# Antibody Fv mutations against the flagellar biosynthesis repressor FlbT

The target is the flagellar biosynthesis repressor FlbT from Pseudomonadota.

Target sequence: MPLKIELKPHESIIIGESLITNDNERTRFYIEGNVPILREKFILRESEANTPSKRVYFIVQQMYLAKEPTQLQKLYLEYVRDLQNAAPSLIPYIAAVSDCVLNNDFYAAIKNADKLVKKESELFGEALNLG

Starting antibody Fv, each chain numbered sequentially: VH: EVQLQESGPSLVKPSQTLSLTCSVTGDSISLLQWSWIRKFPGNKLEYMGYISFLGNPYYHPSLKSRISITRDTSKNQYYLQLNSVTTEDTATYYCARYNLDYWGQGTSVTVSS VL: DIVLTQSPATLSVTPGDSVSLSCRASQSIGGFVHWYQQKSHESPRLLIKYAKILESGIPSRFSGSGSGTDFTLSINSVETEDFGMYFCQQQVSVPLTFGGGTKLEIK

Predicted starting complex, target first:
């Protein structure tokens, strides 16, 4: 049941509603419970969501962290509709994210949104990655 | 149906702060994103910035030092403040949904002594 | 910032003519281009979204084409109600930007 967490020096992690930033030493601890946990490498800040697919990633991340993720569903659907209309080749990747969202599997939705972001970068190259 | 309406002064003196209000009906401003745009004499449009669904503002770089966009979800309103105005800020100001599919009617603001 | 260059700046036509308005982006923006019409004393009205999709309620004489950096708004058989300003706009990256506009006027 306990999850073991190991943080590098200065590594950040979201646990529940809190952002924790490690100090100068490697830290290890155990955590029990059902709060959302998001490691630094998966955290996207809103200001970093500077492409259409990164905005989808960000809203899914917010749904994962939210107590009431259904309140964000309208905005999610608007983002994916816009992306599908502007870039139909991304539809299979968007469908994978949406399947996870519809099943309330938001951590899996984040993993699929990462694939969507990578595919967007492949299709549009540096032109869409202005951040 | 979503409707947006700008309100505020039509005349502002140089060096003062321009303050505008956008009142939104037909949709909640919570969990959506909202923009300010202006049209200069000569028909040039400038996207000034927006406020995100989290309440965080994002501004055009040329305005960043003197612009503020805020909201009050209890009143279903969001706001523009533009500090230290000059005659070059004379424009018609619009509020609009982030996707720019719904626009207010616009409000003409003249900056003059 | 992504710069959108519209040409021509002014287009003088007779009702019934067919016209094309150009919008060129400073870098590739995929299909993230929208087109707006603005008549005197009115707010901008969305015509074409995502380069090619006609907005609900817009006459079928309007159409959009293009991808990447070069985009075109076409009006087949201009009507008197079509005269005014036309703007393209990119919806890819903040700050969102508009083209300089094309004025469609009666010859």
């Amino acid at each position: 049941m306990p999850l073991k967490i190991e943080l590098k020096p200065h590594e950040s992690i979201i646990i529940g509603e809190s952002l924790i930033t490690n100090d100068n030493e490697r830290t290890r601890f155990y955590i029990e419970g059902n709060v959302p946990i998001l490691r630094e490498k998966f955290i996207l800040r809103e200001s970093e969501a500077n492409t259409p697919s990164k905005r989808v990633y960000f809203i899914v991340q917010q749904m994962y962290l939210a107590k009431e993720p259904t309140q964000l569903q309208k905005l999610y659907l608007e983002y994916v509709r816009d992306l599908q209309n502007a870039a139909p080749s991304l539809i299979p990747y968007i469908a994978a994210v949406s399947d996870c969202v519809l099943n309330n599997d938001f951590y899996a939705a984040i993993k699929n949104a990462d694939k969507l972001v990578k595919k967007e970068s492949e299709l549009f190259g540096e032109a869409l990655n202005l951040g | 149906e979503v409707q947006l309406q700008e309100s505020g002064p039509s005349l502002v003196k140089p060096s003062q702060t321009l303050s505008l209000t956008c009142s939104v009906t037909g949709d909640s401003i919570s969990l959506l994103q909202w923009s300010w745009i202006r049209k200069f004499p000569g028909n040039k449009l400038e996207y000034m910035g927006y406020i995100s669904f989290l309440g965080n503002p994002y501004y055009h770089p040329s305005l960043k030092s003197r612009i503020s966009i805020t909201r009050d979800t209890s009143k279903n309103q969001y706001y523009l403040q533009l500090n230290s105005v000059t005659t070059e800020d004379t424009a018609t100001y619009y509020c609009a949904r982030y996707n720019l599919d719904y626009w207010g009617q616009g409000t003409s603001v003249t900056v003059s002594s | 910032d992504i710069v959108l260059t519209q040409s021509p700046a002014t287009l003088s036509v007779t009702p019934g003519d067919s016209v094309s308005l150009s919008c060129r982006a400073s870098q590739s923006i995929g299909g993230f281009v929208h087109w707006y019409q603005q008549k005197s004393h009115e707010s901008p009205r969305l015509l074409i979204k995502y380069a090619k999709i006609l907005e609900s309620g817009i006459p079928s004489r309007f159409s959009g084409s293009g991808s990447g950096t070069d985009f075109t708004l076409s009006i087949n058989s201009v009507e008197t109600e079509d005269f005014g300003m036309y703007f393209c706009q990119q919806q890819v990256s903040v700050p969102l930007t508009f083209g300089g506009g094309t004025k469609l006027e009666i010859k």

Structures and binding outcomes alike are computed here: each verdict rests on how a predicted interface was scored, and nothing was measured.

## Trial 1: VL P95L

Consequence of VL P95L: predicted binding was preserved, about level with the template, which at this point was the starting design. Pro95 lies in CDR-L3 and had no steady contact with the target; Leu95 had none either. The small changes were elsewhere in VL. Ser28 came to rest against target Ala127 and Val94 against target Arg55, while Ile2 lost its packing on Leu130 and Gln27 its hydrogen bond to the backbone of Ala127. A side chain that does not reach the target probably has little direct say in binding, which fits the result. The template stayed as it was.

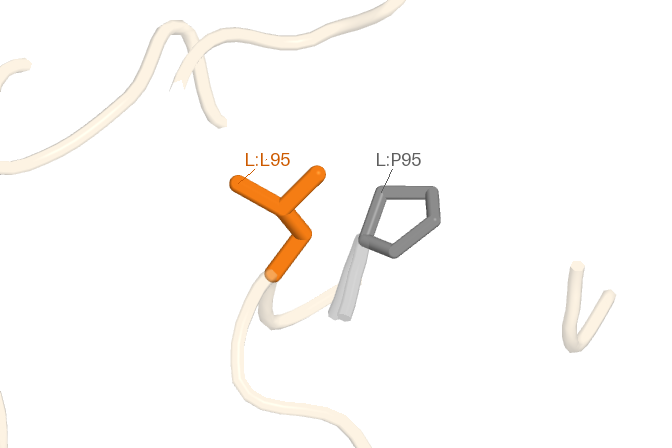
Close-up of VL P95L, with the old side chain in gray and the new one in orange; target residues would be blue, but none is close enough to be drawn. Here and below, any dashes link polar atoms that lie close in one sampled model; a bond that most other predictions lack is treated as absent in the text.

## Trial 2: VL Y50K

Checked VL Y50K in silico; it looked like a severe binder downgrade. Tyr50, in CDR-L2, hydrogen-bonded to target Asp82 and packed against Asp82, Asn85 and Ala86. With Lys50 the model no longer settled on a trustworthy placement, so there are no new contacts to read. Lysine's positive charge might have been expected to suit Asp82, but it has no aromatic ring to cover Asn85 and Ala86, and that loss may have mattered more. The template kept Tyr50.

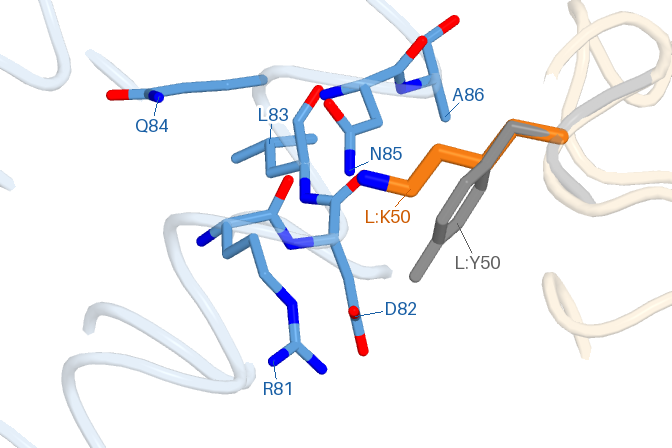
Close-up of VL Y50K, the variant laid onto the earlier design's pose, with target residues Asp82, Asn85 and Ala86 among those drawn.

## Trial 3: VH N56R/VL Y50D

The pair VH N56R/VL Y50D, within the binding region of the binder, was predicted to disfavor binding to the target strongly. In the template, VH Asn56 in CDR-H2 hydrogen-bonded to target Glu46, and VL Tyr50 made the Asp82, Asn85 and Ala86 contacts described above. Neither replacement could be placed with confidence. Asp50 would give up the ring and bring a negative charge towards Asp82, a plausible source of trouble. Arg56, by contrast, is opposite in charge to Glu46. The two mutations were not separated, so neither can be blamed alone. Neither was carried forward.

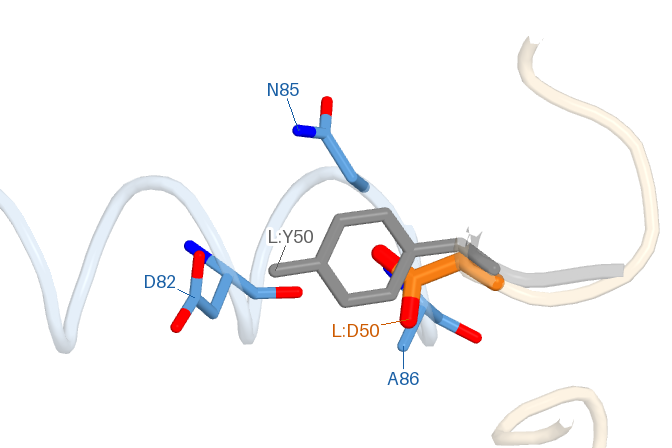
Close-up of VL Y50D, the variant laid onto the earlier design's pose, with target residues Asp82, Asn85 and Ala86.

## Trial 4: VL G31N

Annotation for VL G31N: strongly affinity-reducing, by prediction. Gly31 sits in CDR-L1, where it made only slight contact with target Ala86. Asn31 left the model without a reliable placement. Glycine has no side chain, so one inference is that the chains run close together here and leave little space for asparagine's added bulk. The template kept Gly31.

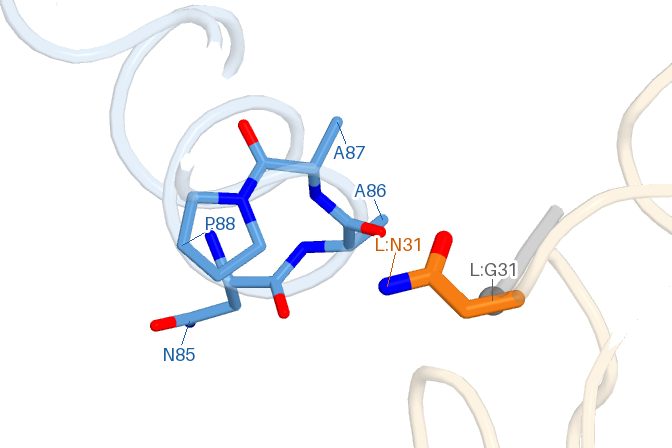
Close-up of VL G31N, the variant laid onto the earlier design's pose, with target residues Asn85, Ala86, Ala87 and Pro88.

## Trial 5: VL Y50R

Following VL Y50R, predicted binding to the target was greatly reduced. This mutation removed the same Tyr50 contacts, the hydrogen bond to target Asp82 and the packing on Asp82, Asn85 and Ala86, and again no dependable pose replaced them. Arginine, like lysine, is opposite in charge to Asp82, so charge matching alone does not seem to be enough at this position; the aromatic ring appears to be part of what is needed. Tyr50 stayed in the template.

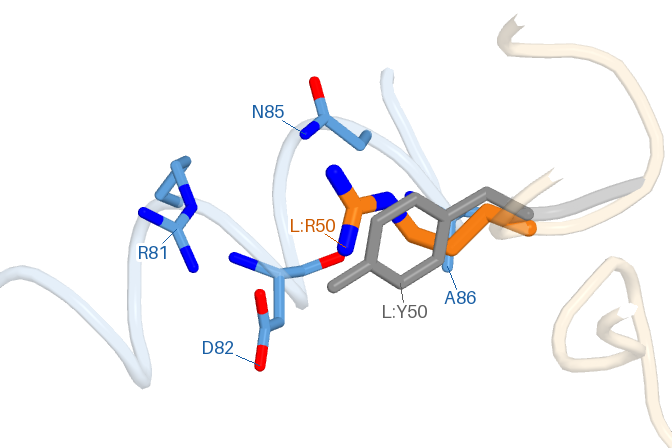
Close-up of VL Y50R, the variant laid onto the earlier design's pose, with target residues Arg81, Asp82, Asn85 and Ala86.

## Trial 6: VL V92Y

Consequence of VL V92Y: strengthened binding, by prediction. Val92, in CDR-L3, packed on target Leu128, and its backbone hydrogen-bonded to Arg55. Tyr92 kept that backbone bond, while its side chain packed on Thr51, Pro52, Glu120 and Phe124. Nearby in VL, Gln27 came to pack on target Gly125, and the Ser28 backbone formed hydrogen bonds with the backbones of Gly125 and Glu126. The Ile2 packing on Leu130 and the Gln27 hydrogen bond to the Ala127 backbone were lost. The likely reason for the gain is that a large aromatic side chain covers more of this surface than valine can. V92Y was carried forward, and the template now had Tyr92.

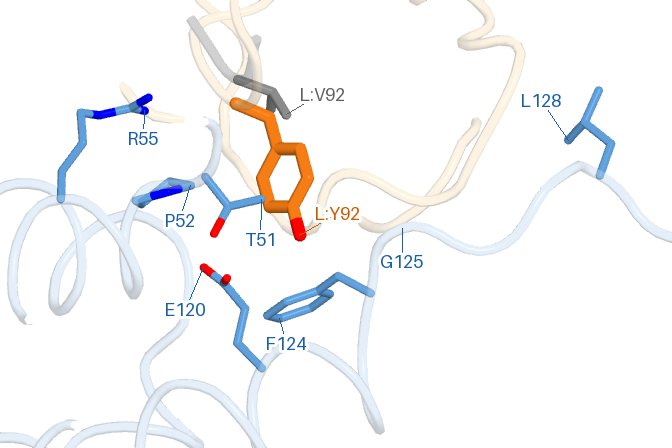
Close-up of VL V92Y, with target residues Thr51, Pro52, Arg55, Glu120, Phe124, Gly125 and Leu128.

## Trial 7: VH N56D/VL S28N

Checked VH N56D/VL S28N in silico; the pair looked like a wash. VH Asn56 had hydrogen-bonded to target Glu46, whereas Asp56 put a like charge close to it. VL Ser28, in CDR-L1, gave up its backbone hydrogen bonds with Gly125 and Glu126, and Asn28 packed on Phe124 instead. The backbone of VL Gln91 also gained a hydrogen bond to Arg55. These gains may have offset the losses, but with both mutations made together that cannot be shown. Neither entered the template.

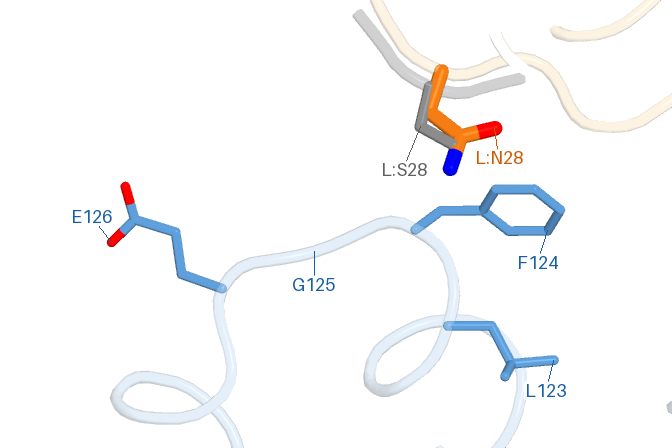
Close-up of VL S28N, with target residues Leu123, Phe124, Gly125 and Glu126.

## Trial 8: VL V94S

VL V94S, within the binding region of the binder, was predicted to disfavor binding to the target strongly. Val94 belongs to CDR-L3 and only brushed target Asn50 and Arg55. Serine is smaller and more polar, yet the model lost its confident placement altogether. Contacts this slight do not explain so large a drop, and the cause remains open. Val94 was retained.

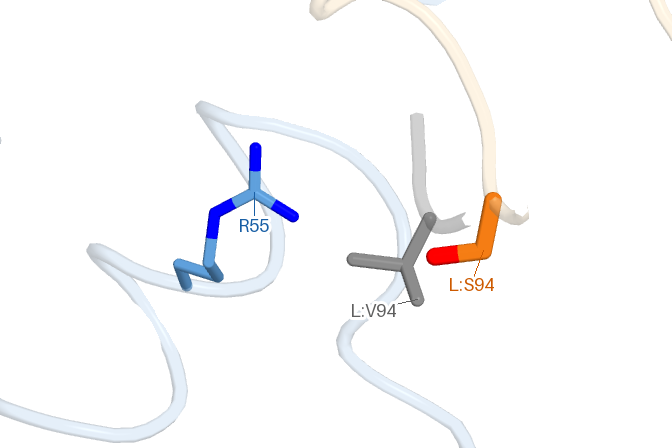
Close-up of VL V94S, the variant laid onto the earlier design's pose, with target residue Arg55.

## Trial 9: VL Y92H

Annotation for VL Y92H: strongly affinity-reducing, by prediction. This time the variant did have a readable interface. His92 still packed on target Thr51 and Pro52, and its backbone still hydrogen-bonded to Arg55, but the packing on Glu120 and Phe124 was gone. So were the Gln27 packing on Gly125 and the Ser28 backbone bonds with Gly125 and Glu126. A new backbone hydrogen bond from Gln91 to Arg55 did not make up for this. Histidine's ring is smaller and more polar than tyrosine's, which probably left the surface around Phe124 less well covered. The template kept Tyr92.

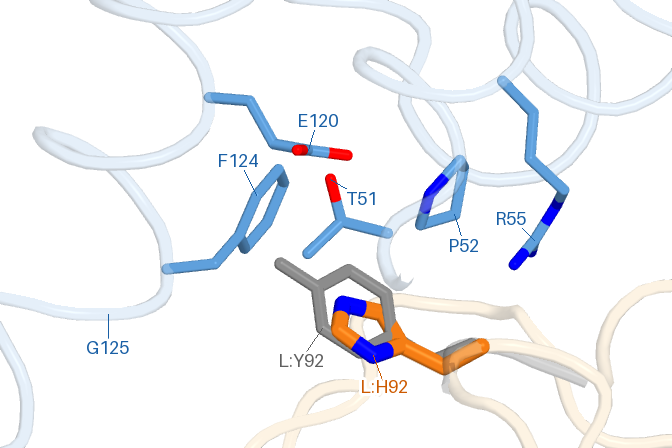
Close-up of VL Y92H, with target residues Thr51, Pro52, Arg55, Glu120, Phe124 and Gly125.

## Trial 10: VH F53Y

Following VH F53Y, predicted binding to the target was essentially unaltered. Phe53, in CDR-H2, packed on a greasy patch of target Phe58, Ile59, Leu72 and Leu75. Tyr53 kept the Leu72 and Leu75 contacts but not the other two. Elsewhere, VH Asn99 lost a hydrogen bond to Glu78, and VL Ser28 lost its backbone bond with Glu126. Both side chains are large and aromatic, which may be why the swap was tolerated despite the thinner contacts. Phe53 remained.

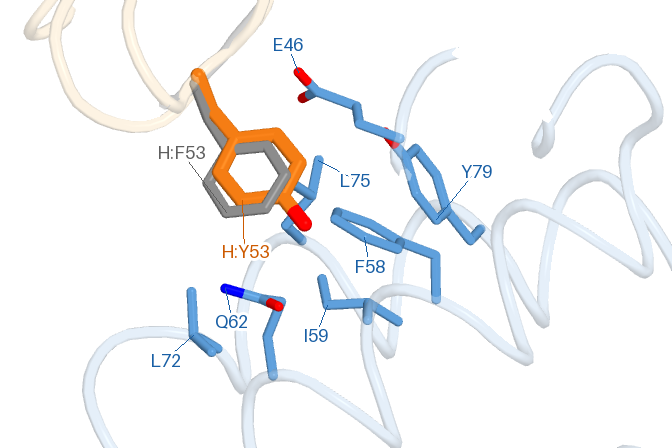
Close-up of VH F53Y, with target residues Glu46, Phe58, Ile59, Gln62, Leu72, Leu75 and Tyr79.

## Trial 11: VL S28G

Consequence of VL S28G: predicted binding was preserved, at about the template's level. The Ser28 backbone bonds with target Gly125 and Glu126 disappeared, and Gly28 kept only a marginal contact with Phe124. Gln27 also lost its packing on Gly125, while the Gln91 backbone gained a hydrogen bond to Arg55. Because serine's contacts here came from its backbone, its side chain was probably contributing little. Ser28 stayed in the template.

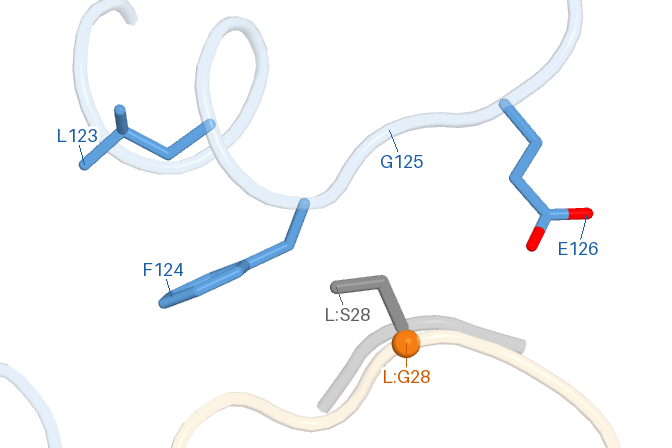
Close-up of VL S28G, with target residues Leu123, Phe124, Gly125 and Glu126.

## Trial 12: VH Y58R

Checked VH Y58R in silico; it looked like a severe binder downgrade. Tyr58, in CDR-H2, hydrogen-bonded to target Glu46 and packed on Glu46 and Ser47. Arg58 carries the charge opposite to Glu46, yet no confident pose came with it. As at VL position 50, an attractive charge did not substitute for tyrosine, perhaps because the aromatic packing was lost. Tyr58 was kept.

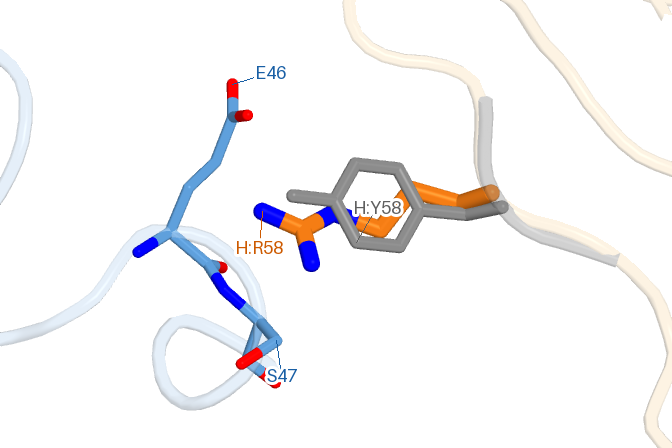
Close-up of VH Y58R, the variant laid onto the earlier design's pose, with target residues Glu46 and Ser47.

## Trial 13: VH L32D/VH Y98N

The pair VH L32D/VH Y98N, within the binding region of the binder, was predicted to disfavor binding to the target strongly. Leu32, in CDR-H1, lightly touched target Lys74, Leu75 and Glu78; Tyr98, in CDR-H3, hydrogen-bonded to Arg55. Neither Asp32 nor Asn98 could be placed reliably. A negative charge near Leu75 and Glu78 and the loss of an aromatic ring near Arg55 are both possible causes, and this trial cannot separate them. The template was unchanged.

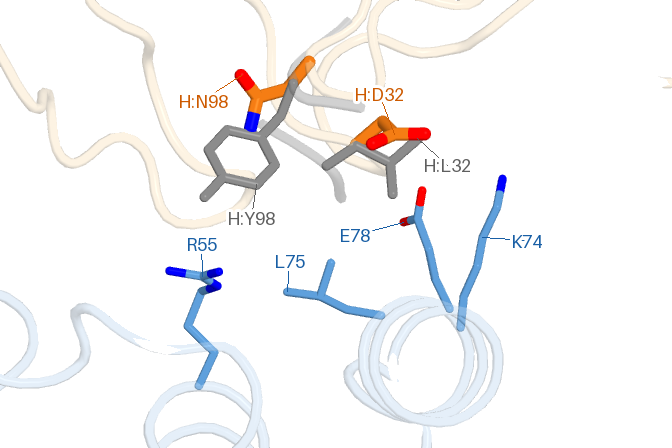
Close-up of VH L32D/VH Y98N, the variant laid onto the earlier design's pose, with target residues Arg55, Lys74, Leu75 and Glu78.

## Trial 14: VH Q33D/VL S28D

Annotation for VH Q33D/VL S28D: affinity-enhancing, by prediction. VH Gln33, in CDR-H1, had hydrogen-bonded to target Tyr79. Asp33 kept that bond and added a salt bridge with Arg55. VL Asp28 lost serine's backbone bonds with Gly125 and Glu126 and only grazed Leu123 and Phe124. The whole pose shifted, costing the Tyr92 backbone bond to Arg55, the Gln27 packing on Gly125 and the VL Ser93 hydrogen bond to the backbone of Asn50. The new pairing of opposite charges at Arg55 is the likeliest source of the gain, though the two mutations were never tested apart. Both were carried forward into the template.

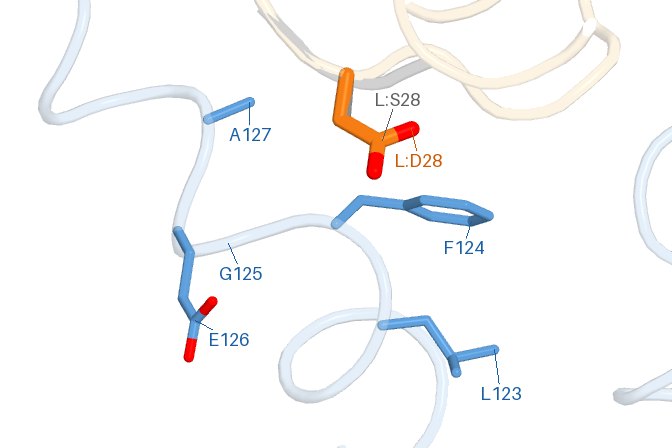
Close-up of VL S28D, with target residues Leu123, Phe124, Gly125, Glu126 and Ala127.

## Trial 15: VL G31A/VL I53K

Following VL G31A/VL I53K, predicted binding to the target was reduced. In the new template, the Gly31 backbone hydrogen-bonded with the backbone of target Ala86; Ala31 lost this and only skimmed Leu128 and Asn129. Ile53, in CDR-L2, had packed on Asn85, while Lys53 packed on Asp82 and formed a salt bridge with it. The pair still fell short, so the new salt bridge evidently did not cover the total cost. Losing the Gly31 backbone bond may be part of that cost, but the mutations came together. Neither was kept.

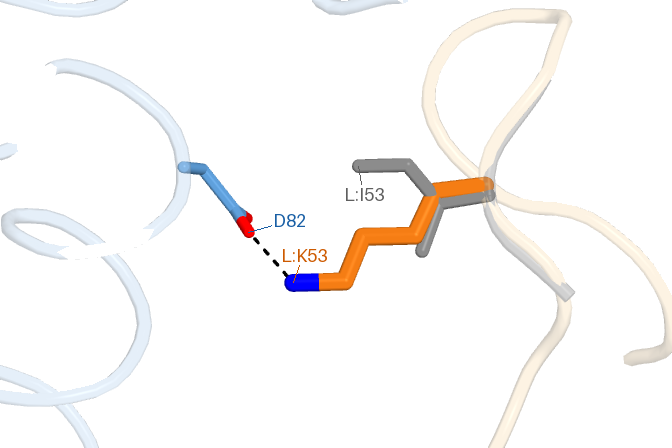
Close-up of VL I53K, the old binder laid onto the new pose, with target residue Asp82.

## The best design

The best design was the one from trial 14, which carries VL V92Y, VH Q33D and VL S28D. It was predicted to bind far better than the starting design, with a confidently modelled interface.

Final design: VH: EVQLQESGPSLVKPSQTLSLTCSVTGDSISLLDWSWIRKFPGNKLEYMGYISFLGNPYYHPSLKSRISITRDTSKNQYYLQLNSVTTEDTATYYCARYNLDYWGQGTSVTVSS VL: DIVLTQSPATLSVTPGDSVSLSCRASQDIGGFVHWYQQKSHESPRLLIKYAKILESGIPSRFSGSGSGTDFTLSINSVETEDFGMYFCQQQYSVPLTFGGGTKLEIK

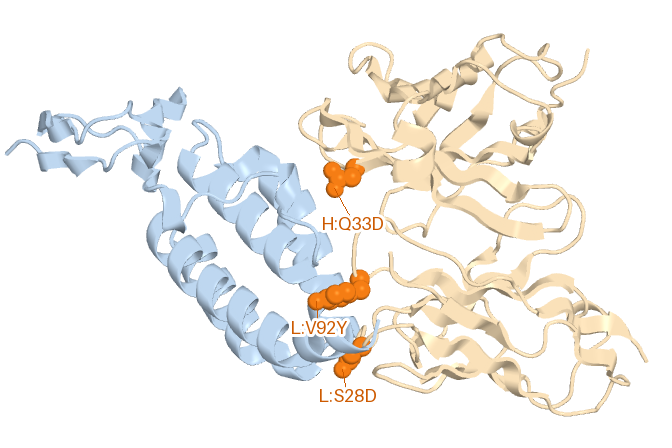
The whole final complex, with the target in pale blue, the binder in pale orange and the side chains that differ from the start as orange spheres.

## What this target wants from a binder

The predictions favor aromatic side chains at several points. VL position 92 favors tyrosine, which spreads over Thr51, Pro52, Glu120 and Phe124; valine and histidine both did less well. VL position 50 favors tyrosine against Asp82, Asn85 and Ala86, and lysine and arginine each failed there alone. VH position 58 favors tyrosine beside Glu46 and Ser47. VH position 53 needs a large aromatic group over Leu72 and Leu75, and phenylalanine and tyrosine served about equally.

Arg55 appears to reward a negative partner, as with VH Asp33, though that gain came alongside VL S28D. VL position 31 is best left as glycine: asparagine failed alone, and alanine was part of a losing pair. VL Val94 is also best kept, for reasons the contacts do not show. VL positions 28 and 95 look tolerant.

The main thing to avoid is trading a well-packed tyrosine for a positive charge merely because an acidic target residue is near.